Sequence changes in a nanobody against a TusA family protein

The target is a sulfurtransferase TusA family protein from Gammaproteobacteria.

Target sequence: MTAPTTVDARGLLCPMPVIRVQDKARGLSSGSRLELLATDAGVHVDVPAWCRVHGHVVKACYEQDGEISMLIELGGALPGNNP
Starting nanobody sequence, numbered sequentially along the chain: QVQLQESGGGLVQAGGSLRLSCAASGGLSGFDSVAWFRQAPGKAREFAAGIEIEGGSTDYEDSVKGRFTISRDNAKNTMYLQMNSLKPEDTAVYYCAAAKLKIAAGGQPYYDYGYWGKGTQVTVSS

Predicted structure:
Amino acid sequence: MTAPTTVDARGLLCPMPVIRVQDKARGLSSGSRLELLATDAGVHVDVPAWCRVHGHVVKACYEQDGEISMLIELGGALPGNNP
Amino acid sequence: QVQLQESGGGLVQAGGSLRLSCAASGGLSGFDSVAWFRQAPGKAREFAAGIEIEGGSTDYEDSVKGRFTISRDNAKNTMYLQMNSLKPEDTAVYYCAAAKLKIAAGGQPYYDYGYWGKGTQVTVSS
Repeated sequence: MTAPTTVDARGLLCPMPVIRVQDKARGLSSGSRLELLATDAGVHVDVPAWCRVHGHVVKACYEQDGEISMLIELGGALPGNNP
Repeated sequence: QVQLQESGGGLVQAGGSLRLSCAASGGLSGFDSVAWFRQAPGKAREFAAGIEIEGGSTDYEDSVKGRFTISRDNAKNTMYLQMNSLKPEDTAVYYCAAAKLKIAAGGQPYYDYGYWGKGTQVTVSS
């Protein structure tokens, strides 16, 4: 059992954080989780867009002390998908 | 203003159990999900377990699945994390967090955890 793979993109400007996520995702199977660490607010636009195009889901997001964390599930189910 | 307060942390031997509680002042009804995150020394904070407010659907990281159980008591506005078969690698500060559902620019929903407790220390000795 392992923690989600961490992609550290703090200090990088868009589009670099999403590129780092994309590169890491190539080595992972559907159902795998990635945790993106970032500081550029553009990830709030770029990462969900990348997820939508590729059938991935942002499961959770939070921000602490200027650092953004996004939990991404490859091929995951959308939050709140069952009304 | 909503406040989250954790309790139940402590020192326990490996193989033991702890139950964490999170009380939400102002209640849980304004949120779409509540979750436990944890942060080990020198590591990034990570999602451990979450529960959707409306349907009660649960989600667990692989490292805790089968050992941790998240639950809630709507009448008490309280969320719980039952932690069994604890291992030294479970040592961390555990944070209660609450989220509202947000819609990204492309229309995808996600949980935005914007409300946090102060954390409770869990230490598992071998």

All structures and outcomes here are computed, not measured: what each sequence change does is inferred from how favorably a structure prediction model rates the resulting interface.

1. The first variant carries a single mutation, D112W, in the third binding loop (CDR3) of the nanobody, and is compared with the starting design, which serves as the parent sequence. The calculation neither favors nor disfavors it, placing it about level with its parent. In the parent, the binder's D112 makes only slight contact with the target's strand residues C61 and Y62. W112 rests against both, and also against H44 and E63. A large aromatic side chain evidently fits here, yet the added contact brings no predicted gain, and the contacts do not say why. The starting design remains the parent sequence.

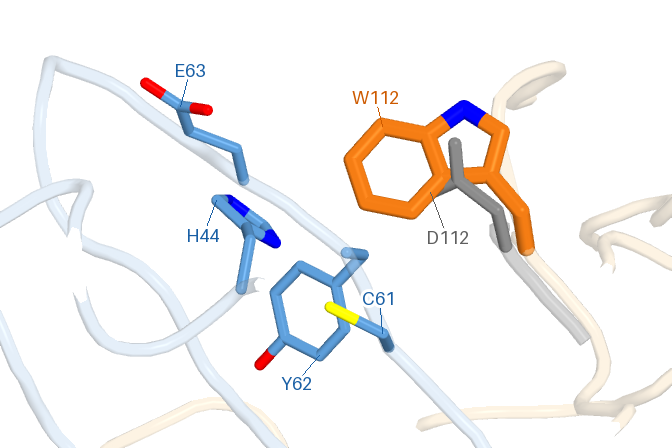
Close-up of D112W with target residues H44, C61, Y62 and E63; the old side chain is gray, the new one orange and the target's residues blue. These views use one predicted model apiece and draw its polar contacts as dashes; some don't hold up in repeat predictions, and the text doesn't count them.

2. This variant combines G106S and Y111F, both in CDR3, and comes out ahead in the prediction. Binder residue 106 goes from a faint contact with the target's R52 to a closer one: S106 touches A49, and its backbone hydrogen-bonds to R52. At 111, the tyrosine's backbone pairs with K59 and C61 of a target strand and its side chain meets P79; the phenylalanine keeps only the pairing with C61. Elsewhere, the binder's Y110 gains a hydrogen bond to H44 and Q108 a contact with P48, while D59 comes near E73, which shares its negative charge. The gains around the helix that holds A49 and R52 may outweigh the losses at 111, but the two mutations are not separated. Both are carried forward into the new parent sequence.

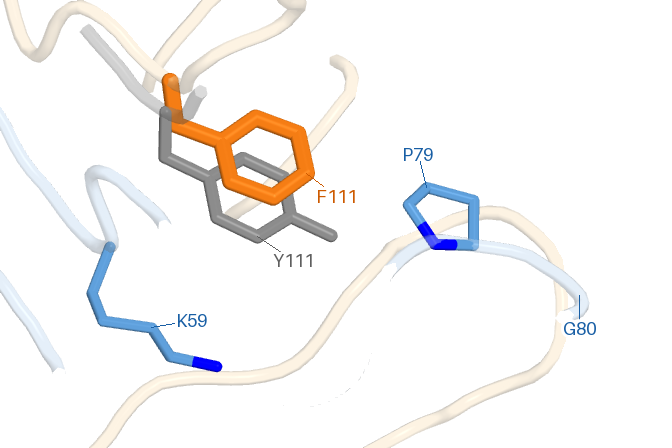
Close-up of Y111F with target residues K59, P79 and G80.

3. S106F and G107E are introduced together, and the variant falls far behind its parent in the prediction. S106 had rested on A49 with its backbone bonded to R52, and G107 had only grazed R52. With both positions changed, the model finds no placement it can trust, so the new contacts cannot be read. A bulky ring may be too large for the place of a small serine, though the glutamate could equally be at fault. The parent sequence is unchanged.

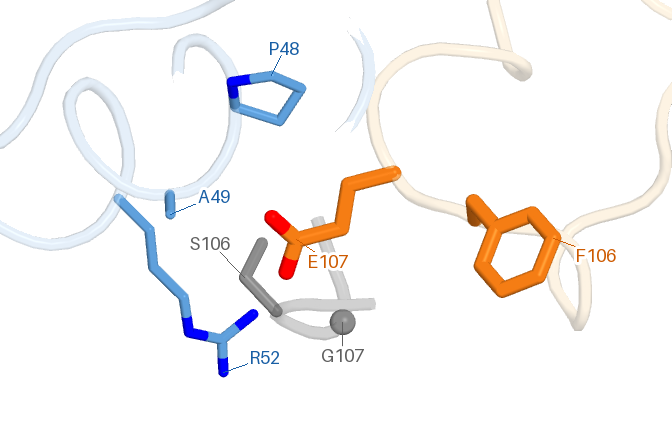
Close-up of S106F and G107E, with the variant laid onto the parent's pose, showing target residues P48, A49 and R52.

4. Q108S, again in CDR3, is predicted to weaken binding by a wide margin. The parent's glutamine lies against P48 and R52, and its side chain hydrogen-bonds to the backbone of H56. The serine touches only P48, bonding to that residue's backbone instead. The bond between the binder's Y110 and H44 also disappears, although D59 is no longer close to E73. The likeliest reason is size: serine is too short to cover what glutamine covered. Q108 stays in the parent sequence.

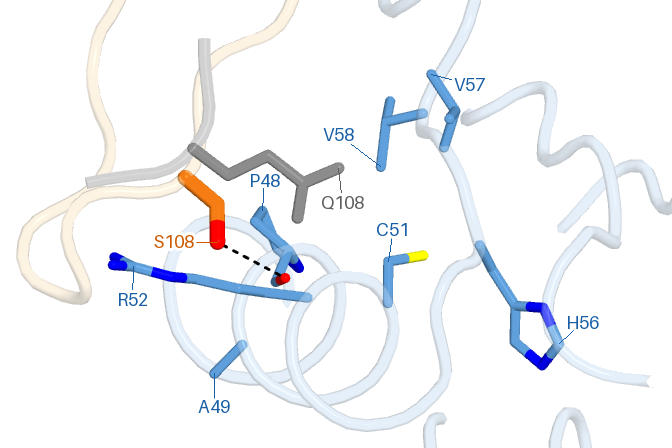
Close-up of Q108S with target residues P48, A49, C51, R52, H56, V57 and V58.

5. K100T and D112F are tested as a pair, and the calculation favors the variant over its parent. Position 100 has no lasting contact with the target either before or after. At 112, the aspartate's light touch on C61 and Y62 gives way to a phenylalanine lying against H44, C61, Y62 and E63. Q108 loses its bond to the backbone of H56. The nonpolar ring is a plausible source of the gain, but D112W made the same four contacts in an earlier parent without improving the prediction, so the credit stays with the pair. Both mutations enter the parent sequence.

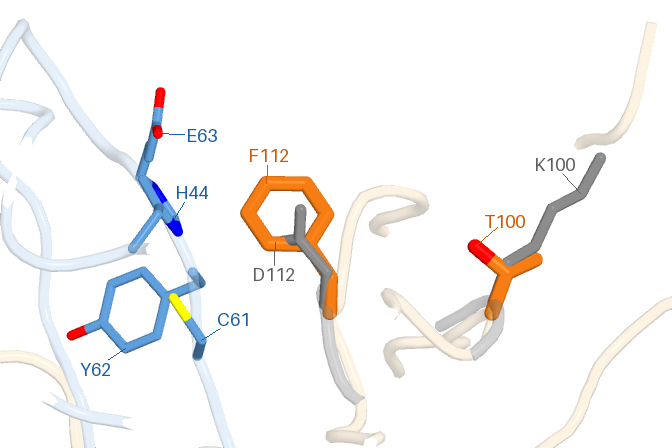
Close-up of D112F and K100T with target residues H44, C61, Y62 and E63.

6. F111M stands alone in this variant, and it comes out far behind in the prediction. The listed contact is the same before and after: the backbone of residue 111 pairs with that of C61 in the target strand. The contacts therefore do not explain the drop. What visibly changes is the loss of an aromatic ring, which methionine's flexible chain may not replace. F111 is retained.

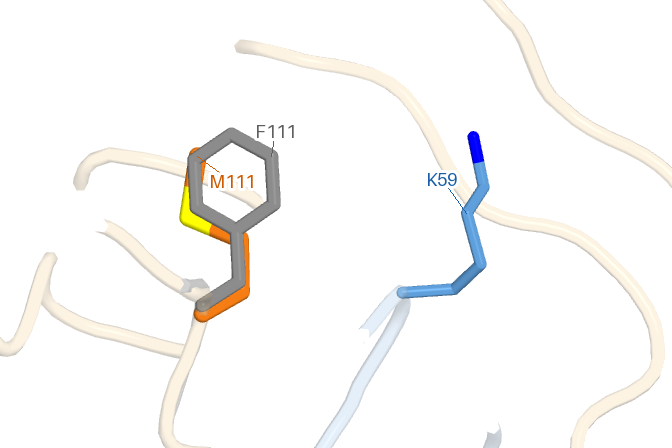
Close-up of F111M with target residue K59.

7. Q108M returns to the position that was shortened to serine earlier, and this time the variant is predicted to strengthen binding. Glutamine had been in contact with P48 and R52; methionine reaches both and adds C51 and L78. A long nonpolar side chain plausibly suits this mostly nonpolar patch better than a polar one of similar length. As the only mutation present, Q108M accounts for the gain, and it joins the parent sequence.

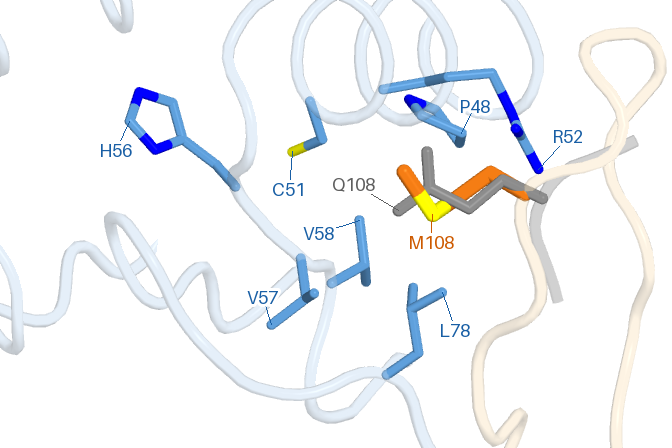
Close-up of Q108M with target residues P48, C51, R52, H56, V57, V58 and L78.

8. F111I and F112V replace two neighboring aromatic residues at once, and the calculation strongly disfavors the result. In the parent, F111 pairs through its backbone with C61 and touches P79, while F112 lies against C61, Y62 and E63. The variant has no dependable predicted placement, so its own contacts are unknown. Isoleucine and valine are nonpolar but lack rings, which suggests that greasiness alone is not enough here; which of the two matters more is left open. The parent sequence stands.

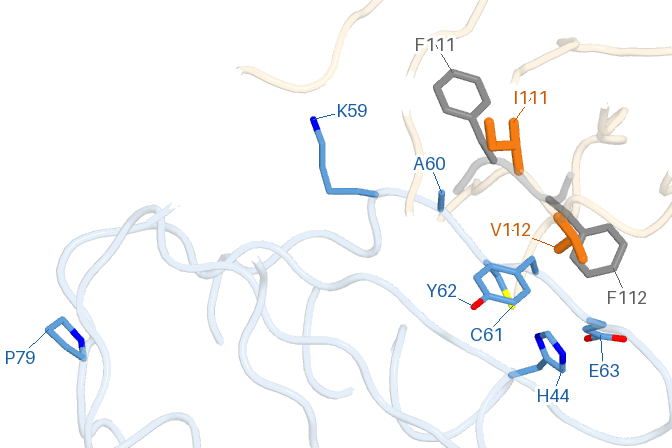
Close-up of F111I and F112V with target residues H44, K59, A60, C61, Y62, E63 and P79.

9. With S106N and F111W together, the variant ranks far below its parent in the prediction. N106 gives up A49 and the backbone bond to R52, touching R52 and bonding through its side chain to the backbone of H56 instead. W111 still pairs with C61 but leaves P79. The whole binder shifts: Y113 now meets Y62 and pairs with E63, and Y110 meets A60, while R45 loses Y62, F47 loses L71 and E52 loses its bond to the backbone of G80. Either larger side chain might force this move, and the pair cannot tell which. Neither is kept.

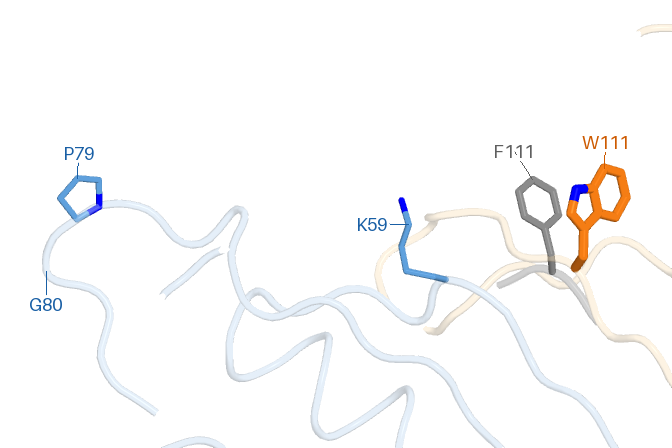
Close-up of F111W with target residues K59, P79 and G80.

10. L101G and G107S both alter CDR3 residues at the edge of the contact area, and predicted binding drops sharply. L101 had only brushed P79, and G107 only R52. No reliable placement emerges for the variant. Contacts this small do not account for so large a fall; glycine's flexibility at 101 might loosen the loop, but that is only a possibility. Both parent residues remain.

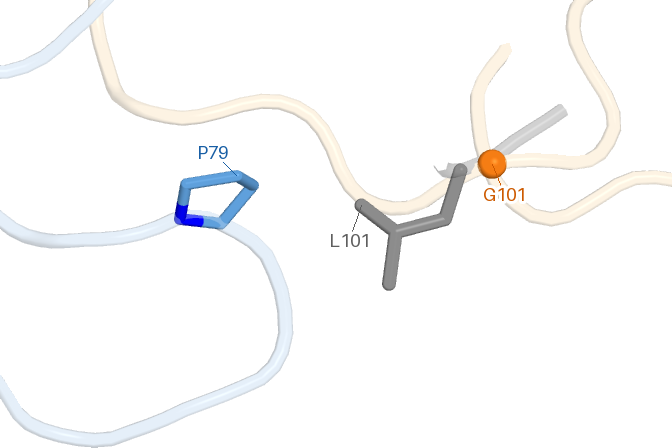
Close-up of L101G, with the variant laid onto the parent's pose, showing target residue P79.

11. Y110T comes out far behind in the prediction. The parent's tyrosine, in the middle of CDR3, hydrogen-bonds to H44 and lies against P48, V58 and C61. Threonine reaches only V58 and A60. Losses spread further: M108 and P109 both leave L78, and E52 loses its bond to the backbone of G80, against one new contact between the binder's A44 and the target's L37. Threonine is probably too small to fill the space of the tyrosine ring. Y110 is kept.

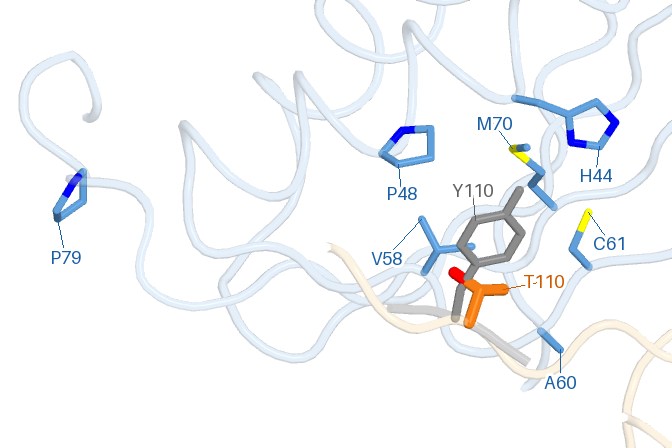
Close-up of Y110T with target residues H44, P48, V58, A60, C61, M70 and P79.

12. D59E, in the second binding loop (CDR2), is heavily disfavored by the calculation. The binder's D59 forms salt bridges with the target's R33 and K59, despite lying near the negative E73. Glutamate carries the same charge, yet the model offers no trustworthy placement for it. Charge alone thus seems insufficient, and the longer side chain may fit poorly. The aspartate stays.

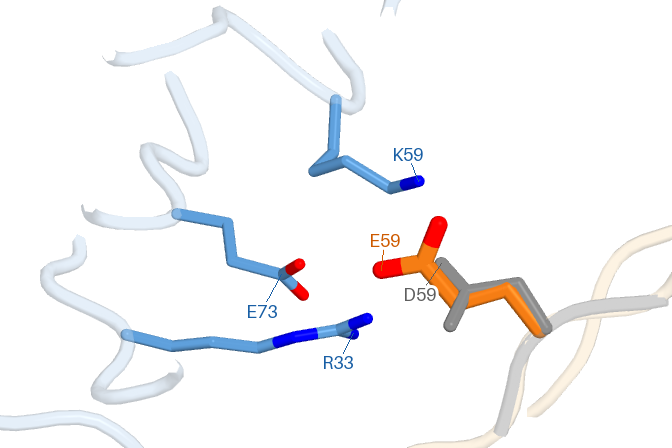
Close-up of D59E, with the variant laid onto the parent's pose, showing target residues R33, K59 and E73.

13. P109Y and Y113R are made together, and the variant is predicted to bind far more weakly than its parent. P109 had rested against L78 and P79; Y113 had touched A60 while its backbone paired with C61. No dependable placement is predicted afterward. Arginine's charge is a poor match for a small nonpolar residue such as A60, but the tyrosine at 109 may contribute as much. The parent sequence does not change.

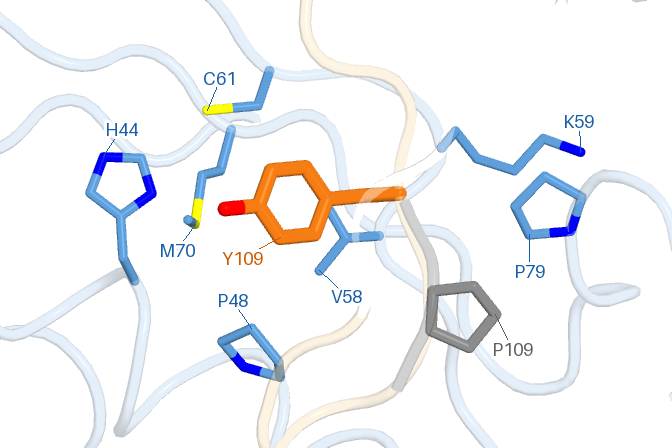
Close-up of P109Y, with the variant laid onto the parent's pose, showing target residues H44, P48, V58, K59, C61, M70 and P79.

14. D59S and G107V again fall far short of the parent in the prediction. Serine is neutral, so it cannot form the salt bridges that D59 makes with R33 and K59 of the target, and this probably hurts. Valine replaces a glycine that had only skimmed R52, and its share of the loss is unknown. The predicted placement is again unreliable. Both mutations are dropped.

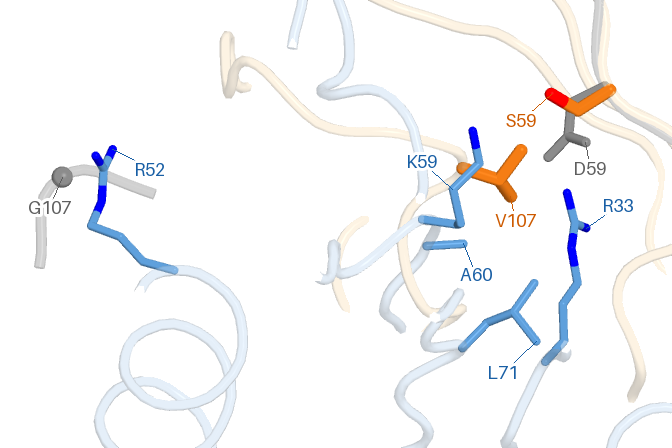
Close-up of D59S and G107V, with the variant laid onto the parent's pose, showing target residues R33, R52, K59, A60 and L71.

15. S106I and P109V produce a variant that the calculation places well behind its parent. I106 keeps the backbone bond to R52 but loses A49, and V109 has no lasting contact where proline had met L78 and P79. M108 also leaves L78, F111 leaves P79 and E52 loses G80, while K102 gains H44. The lost contact with the target's L78–P79 loop is a reasonable explanation, though the two mutations remain unseparated. The parent sequence holds.

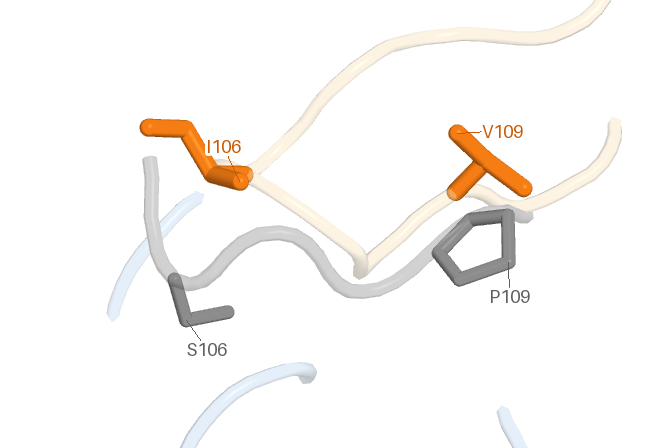
Close-up of S106I and P109V, with the parent binder laid onto the variant's pose; no target residue is close enough to be drawn.

16. Y110R is predicted to weaken binding severely. It replaces the tyrosine that bonds to H44 and touches P48, V58 and C61, and the model reaches no firm placement for the arginine. A charged, ringless side chain is probably a poor substitute among these largely nonpolar neighbors. Y110 remains.

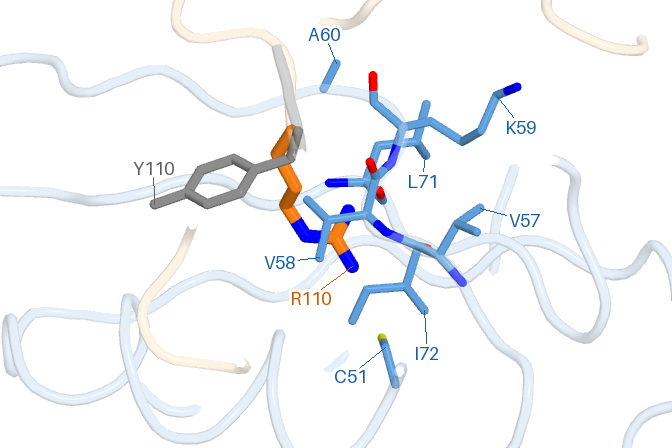
Close-up of Y110R, with the variant laid onto the parent's pose, showing target residues C51, V57, V58, K59, A60, L71 and I72.

The overall best design is therefore the parent sequence established by Q108M, which also carries K100T, G106S, Y111F and D112F. It comes out far ahead of the starting design in the prediction.

Final nanobody sequence: QVQLQESGGGLVQAGGSLRLSCAASGGLSGFDSVAWFRQAPGKAREFAAGIEIEGGSTDYEDSVKGRFTISRDNAKNTMYLQMNSLKPEDTAVYYCAAATLKIAASGMPYFFYGYWGKGTQVTVSS

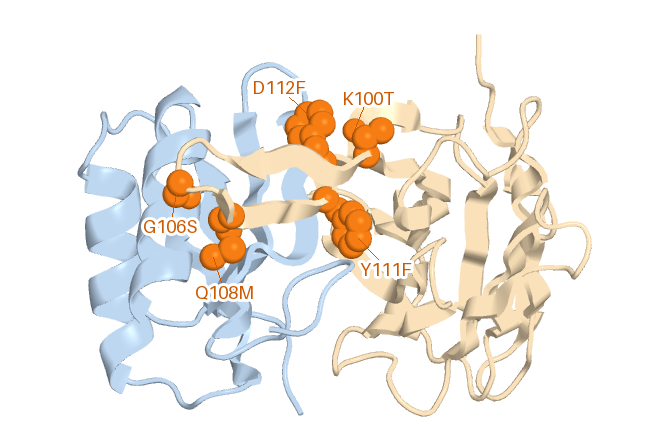
The whole final complex, with the target pale blue, the binder pale orange and the side chains that differ from the start shown as orange spheres.

Taken together, the predictions favor a binder whose CDR3 covers the target's helix around P48 to R52 and pairs with the strand at C61. Position 108 wants a long, nonpolar side chain: methionine is favored over glutamine, and serine is far behind. Position 110 wants tyrosine; neither a small threonine nor a charged arginine replaces it. Position 111 favors phenylalanine over methionine, and the paired changes to isoleucine and tryptophan also fail. Position 112 accepts an aromatic residue, though how much phenylalanine itself adds is unsettled. In CDR2, position 59 wants aspartate facing R33 and K59, since even glutamate is disfavored.

Other lessons are more tentative, because they rest on paired mutations. Serine at 106 belongs to a favored pair, while every pair that enlarges it fares badly. Changes at 101, 107, 109 and 113 also appear only in failing pairs, so leaving L101, G107, P109 and Y113 alone is the cautious choice. The framework contacts of F37, R45, F47, E61 and W116 were never varied, and their importance remains untested.